Side-chain swaps in a minibinder against a Moraxella domain

The target is a Moraxella domain often clustered or fused with uracil-DNA glycosylase.

Target sequence: MDTVLSFDGSFEGFLSAVFEGYALKLLGADIVNQHRFVPSFLQTVIDCPTDPAKAARVMTKLQALCSKKELNEILSAFLSENEQVYSSLYRLIQQKIKRPKQAMLSNLGDPDARLVSNLVQKVHRERHRMCAFVRFEHGTICILPRSFQILMSCR

Starting binder sequence: QDFARTMIENLADVVPFRLLSPKGRERVVRFFRRNQSMFKYLEEEVEDDPELKAELEDLIRRMRALA

All structures and outcomes here are computed predictions rather than measurements, and real binding may differ.

1. Asn10→Arg, in the binder's first helix, is predicted to impair binding. Asparagine rests against target Asn72, whereas the arginine variant cannot be placed reliably on the target. A long, positive side chain near target Lys68 may be awkward in this setting, though no contacts confirm that. The starting design remains the current lead.

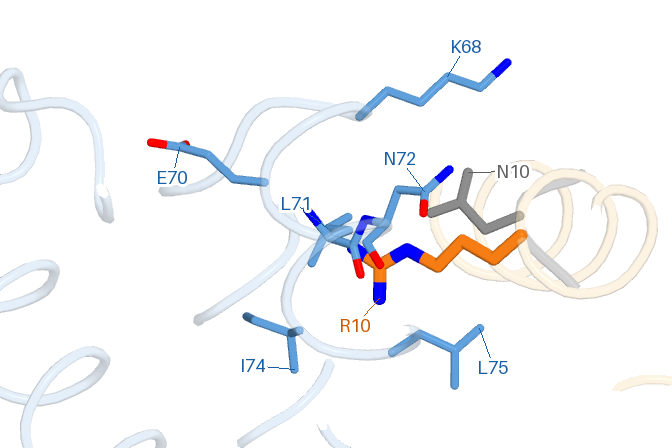
Asn10→Arg overlaid on the earlier pose, with the old side chain in gray, the new one in orange, and target residues including Lys68, Leu71 and Asn72 in blue. Only one of the repeated predictions is pictured each time, with dashes for its possible hydrogen bonds; the text counts only contacts that most of the models share.

2. With Thr6→Ser + Leu11→Arg, predicted binding is impaired. In the current lead, these first-helix residues touch target Leu71 and Leu75 respectively, but the variant has no dependable pose. Serine removes a methyl group and arginine brings charge to a greasy patch, so either swap could be responsible. Neither is kept.

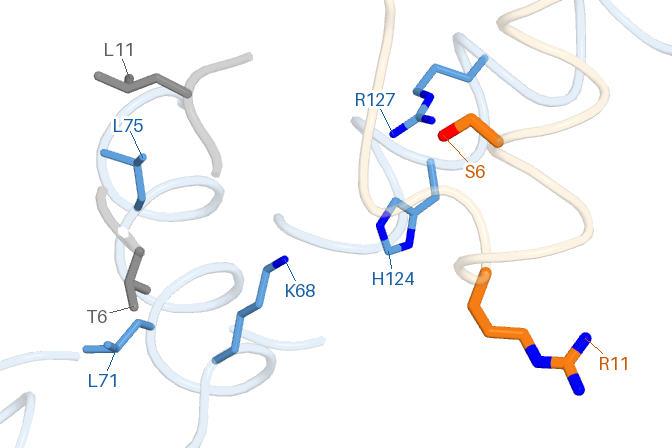
Thr6→Ser + Leu11→Arg overlaid on the earlier pose, near target Lys68, Leu71 and Leu75.

3. Tyr41→Arg, in the second helix, is predicted to improve binding greatly. Tyrosine has no consistent partner, while arginine forms a salt bridge with target Glu12 and lies against Pro52, which probably anchors this end of the helix. The pose shifts: binder Phe3 meets target Glu12, binder Thr6 meets target Met59, and the backbones of binder Ser21 and target Glu126 share a hydrogen bond. Hydrogen bonds from the binder's backbone to target Gln63 disappear, as does binder Glu9's salt bridge to target Lys68. This variant becomes the current lead.

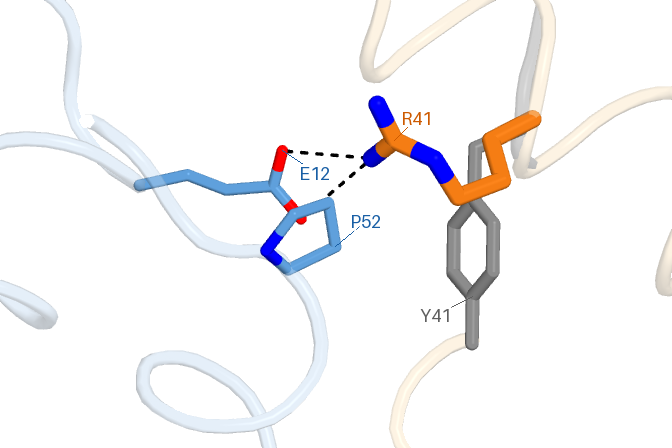
Tyr41→Arg beside target Glu12 and Pro52, with the old binder overlaid on the new pose.

4. Swapping Asp13→Tyr in the first helix is expected to impair binding. Aspartate forms a salt bridge with target Lys68 and hydrogen bonds with Asn72 and, through its backbone, Arg127. Tyrosine merely leans on Asn72. New contacts elsewhere, with target Glu81 and Phe11, apparently cannot replace that polar network, so Asp13 stays.

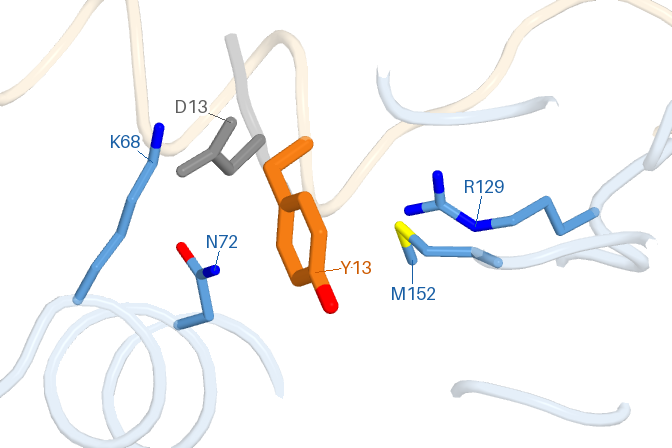
Asp13→Tyr with target residues including Lys68 and Asn72.

5. Asn35→Ile, in the second helix, severely impairs predicted binding. Asparagine sits against target Ser10 and hydrogen bonds to the backbone of Phe11. Isoleucine's side chain cannot make that bond, which may be why no convincing complex emerges. The swap is dropped.

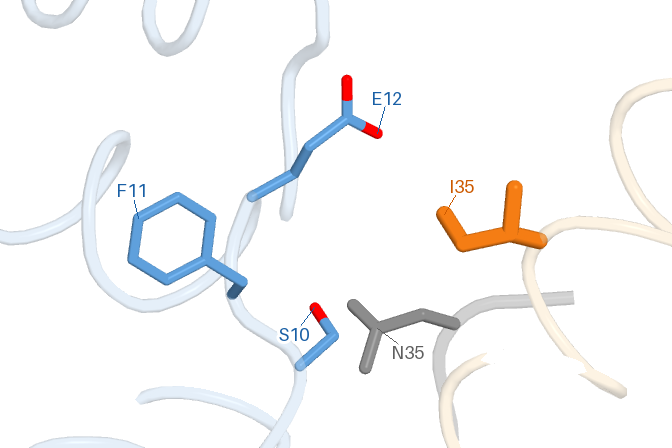
Asn35→Ile overlaid on the earlier pose, beside target Ser10, Phe11 and Glu12.

6. Met38→Arg, a turn further along, is predicted to impair binding sharply. Methionine lies against target Glu12, and with arginine the binder's placement becomes uncertain. An opposite charge looks attractive, but binder Arg41 already pairs with that glutamate, and another arginine may crowd or repel it. Met38 is retained.

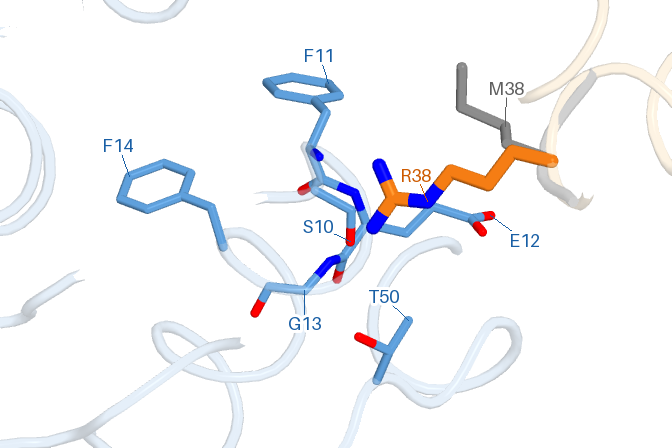
Met38→Arg overlaid on the earlier pose, with target Ser10 through Phe14 and Thr50.

7. For Arg27→His, in the second helix, the prediction is improved binding. Arginine hydrogen bonds to the backbone of target Ser80 and pairs with Glu126, but sits near the positive Lys122. Histidine bonds to the backbones of both target Leu79 and Ser80 and touches Glu81, so a shorter, largely neutral side chain may fit better while easing repulsion. As the pose shifts, binder Phe17 gains target Arg127, and binder Arg18 gains Ser76 and Leu79, while binder Asp13, Pro16 and Ser21 lose contacts at target Glu126 or Arg127. The variant takes over as the current lead.

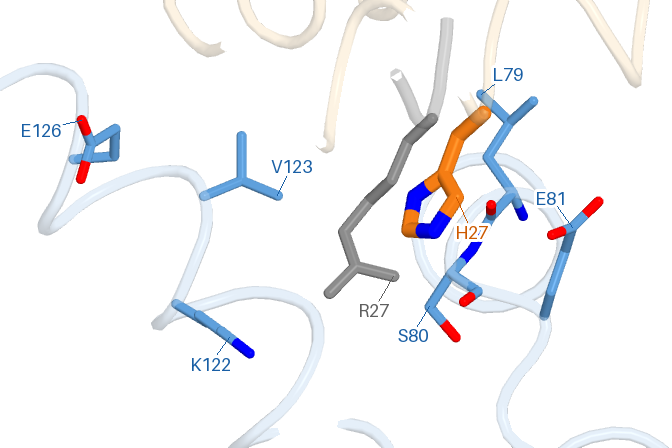
Arg27→His among target Leu79, Ser80, Glu81, Lys122 and Glu126.

8. Phe31→Leu is predicted to impair binding greatly. From the second helix, the phenylalanine ring nestles among target Phe11, Leu75, Phe78 and Leu79. Leucine is hydrophobic too, but probably lacks the size and flat face to fill this pocket. The variant finds no reliable pose and is set aside.

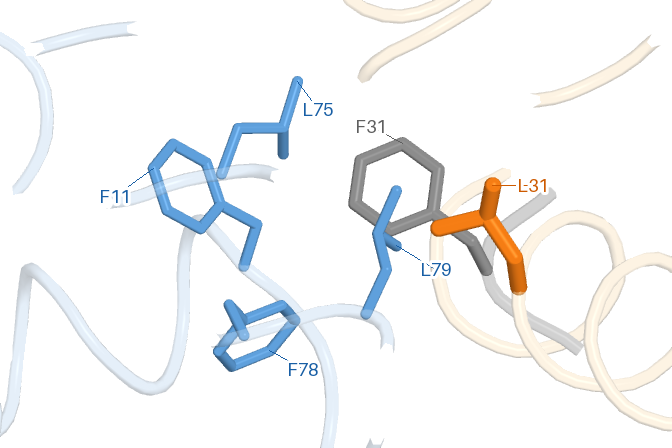
Phe31→Leu with target Phe11, Leu75, Phe78 and Leu79.

9. Arg18→Met, in the first helix, leaves predicted binding about the same. Methionine keeps the packing against target Leu79 and Val123 but gives up a hydrogen bond to the backbone of Ser76, while some contacts rearrange elsewhere. This suggests that arginine's nonpolar stem does much of the work here. The current lead keeps Arg18.

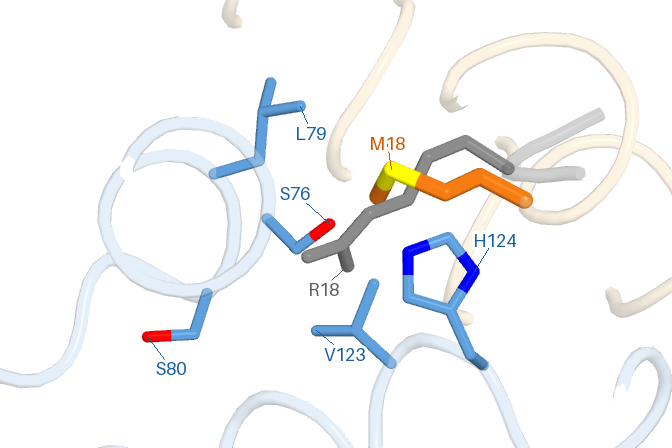
Arg18→Met near target Ser76, Leu79 and Val123.

10. In the third helix, Asp58→Glu is expected to impair binding. Neither residue makes a lasting contact with the target. Binder Phe3, Leu20 and Phe31 lose touch with target Ala56, Arg127 and Phe11 respectively, but the contacts do not explain how the swap causes this. Asp58 stays.

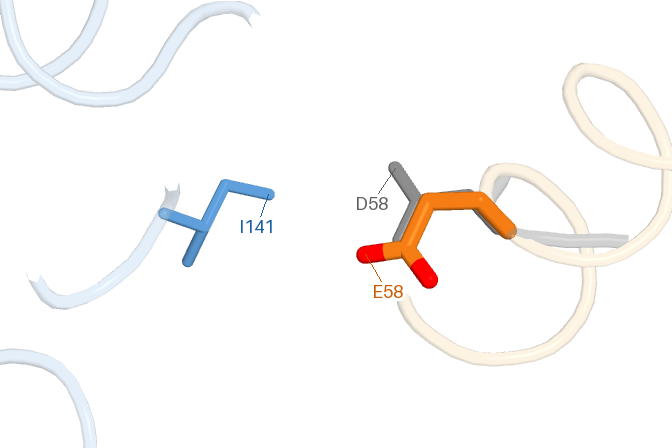
Asp58→Glu with target Ile141, the old binder overlaid on the new pose.

11. With Phe31→Val, modelled binding is heavily impaired, and the swap is discarded. No trustworthy pose is found. Valine is shorter still than leucine, which supports the idea that the pocket formed by target Phe11, Leu75, Phe78 and Leu79 needs more than hydrophobicity alone.

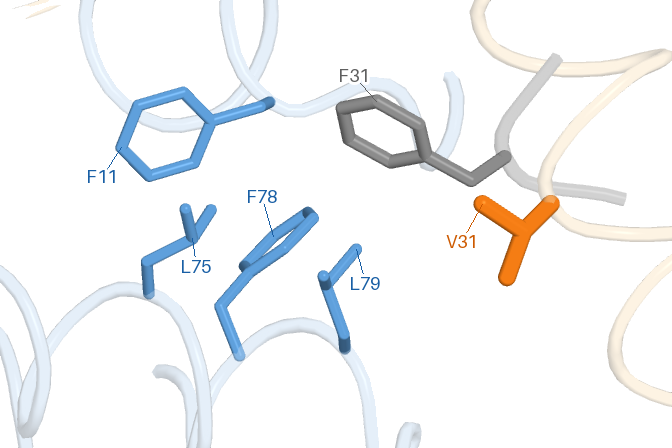
Phe31→Val with target Phe11, Leu75, Phe78 and Leu79.

12. Asn10→Arg + Leu20→Ala, both in the first helix, is predicted to improve binding. Where asparagine only grazes the target, arginine lies along Lys68 and Leu71 and hydrogen bonds to Asn72, despite the lysine's like charge. Binder position 20 trades target Arg127 for Met130, and losses elsewhere include binder Asp13's salt bridge to target Lys68. Asn10→Arg alone was unfavorable in variant 1, so the difference may lie in Ala20 or in the swaps adopted since, and neither new swap can be credited alone. Both enter the current lead.

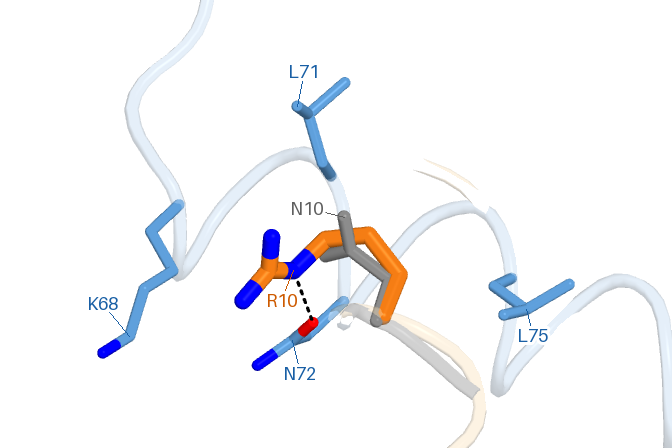
Asn10→Arg beside target Lys68, Leu71, Asn72 and Leu75.

13. Phe17→Trp + Ala20→Asn makes little difference to predicted binding. Tryptophan keeps the first helix's contacts with target His124 and Arg127 and adds Val123, while asparagine touches target Met130 as alanine does. Binder Lys23 also approaches target Lys122, and their repulsion might offset the extra packing. The pair is not adopted.

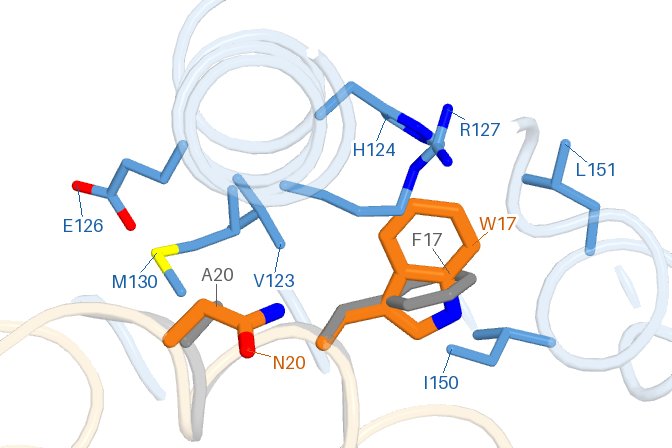
Phe17→Trp + Ala20→Asn near target Val123, His124, Arg127 and Met130.

14. After Phe17→Asp, expected binding is essentially unchanged. Aspartate loses the ring's contact with target His124 but stays against Arg127 and forms a salt bridge with it. Charge pairing seems able to stand in for aromatic packing here. The current lead retains Phe17.

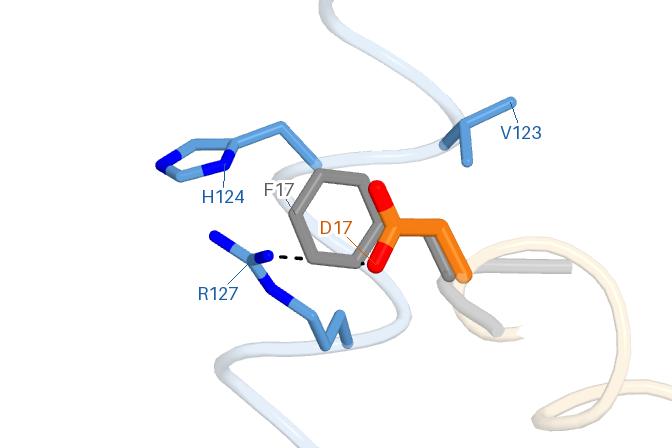
Phe17→Asp with target Val123, His124 and Arg127.

15. Lys40→Arg, in the second helix, is predicted to be about neutral for binding. The charge is conserved, and neither side chain steadily engages the target. Elsewhere, binder His27 loses its bond to the backbone of target Leu79 and binder Lys23 nears target Lys122, at no evident cost. Lys40 is kept.

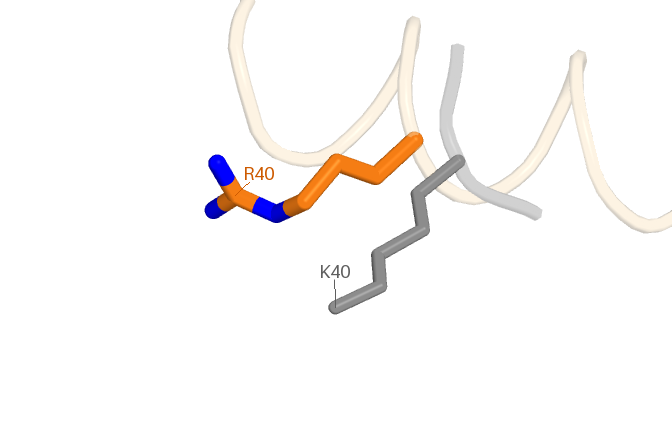
Lys40→Arg, with no target residue close enough to be drawn.

16. Arg41→Tyr, which restores the starting residue, is predicted to impair binding greatly. The salt bridge to target Glu12 and the contact with Pro52 vanish. The binder adopts a different pose, with tyrosine against target Met59, Leu71 and Leu75 and hydrogen bonded to Asn72 and the backbone of Lys68. Those contacts do not make up the loss, which supports Arg41's role in setting the binder's orientation. The current lead stands.

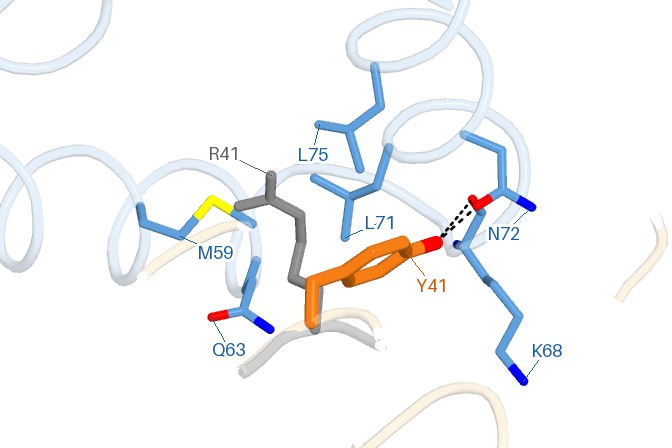
Arg41→Tyr with target Met59, Lys68, Leu71, Asn72 and Leu75, the old binder overlaid on the new pose.

The best design overall is variant 12, which carries Asn10→Arg + Leu20→Ala + Arg27→His + Tyr41→Arg. It is predicted to bind far better than the starting design, with a confidently modelled interface.

Final binder sequence: QDFARTMIERLADVVPFRLASPKGREHVVRFFRRNQSMFKRLEEEVEDDPELKAELEDLIRRMRALA

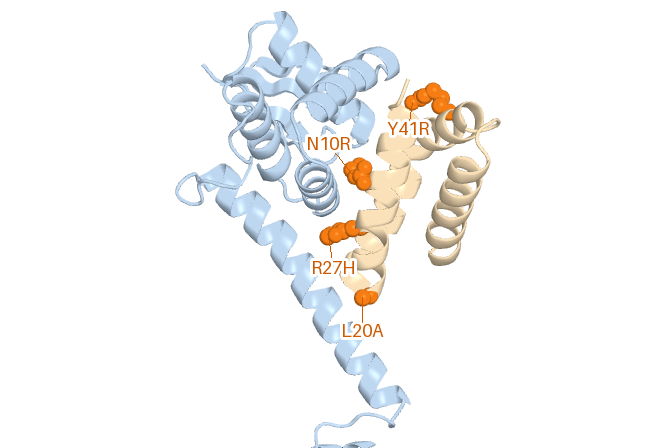
The whole final complex, with the target in pale blue, the binder in pale orange and the side chains that differ from the start as orange spheres.

The predictions favor a binder whose first two helices surround a hydrophobic center with well-placed polar groups. At that center, binder Phe31 supplies a large ring for target Phe11, Leu75, Phe78 and Leu79, with binder Met7, Leu11 and Val14 adding nonpolar contacts. Along the second helix, the favored residues are arginine at 41 for target Glu12, methionine at 38 beside it, asparagine at 35 for the backbone of target Phe11, and histidine at 27 for the backbones of target Leu79 and Ser80. On the first helix, aspartate at 13 suits target Asn72, while arginine at 10 is supported only alongside the other final swaps. Binder positions 17, 18 and 40 tolerate the alternatives tried.

The same predictions argue against shrinking binder Phe31, replacing Asp13, Asn35 or Arg41 with greasy or aromatic side chains, and putting arginine at 38 or, less certainly, at 11. Even a conservative swap outside the interface, such as Asp58→Glu, can carry a predicted cost.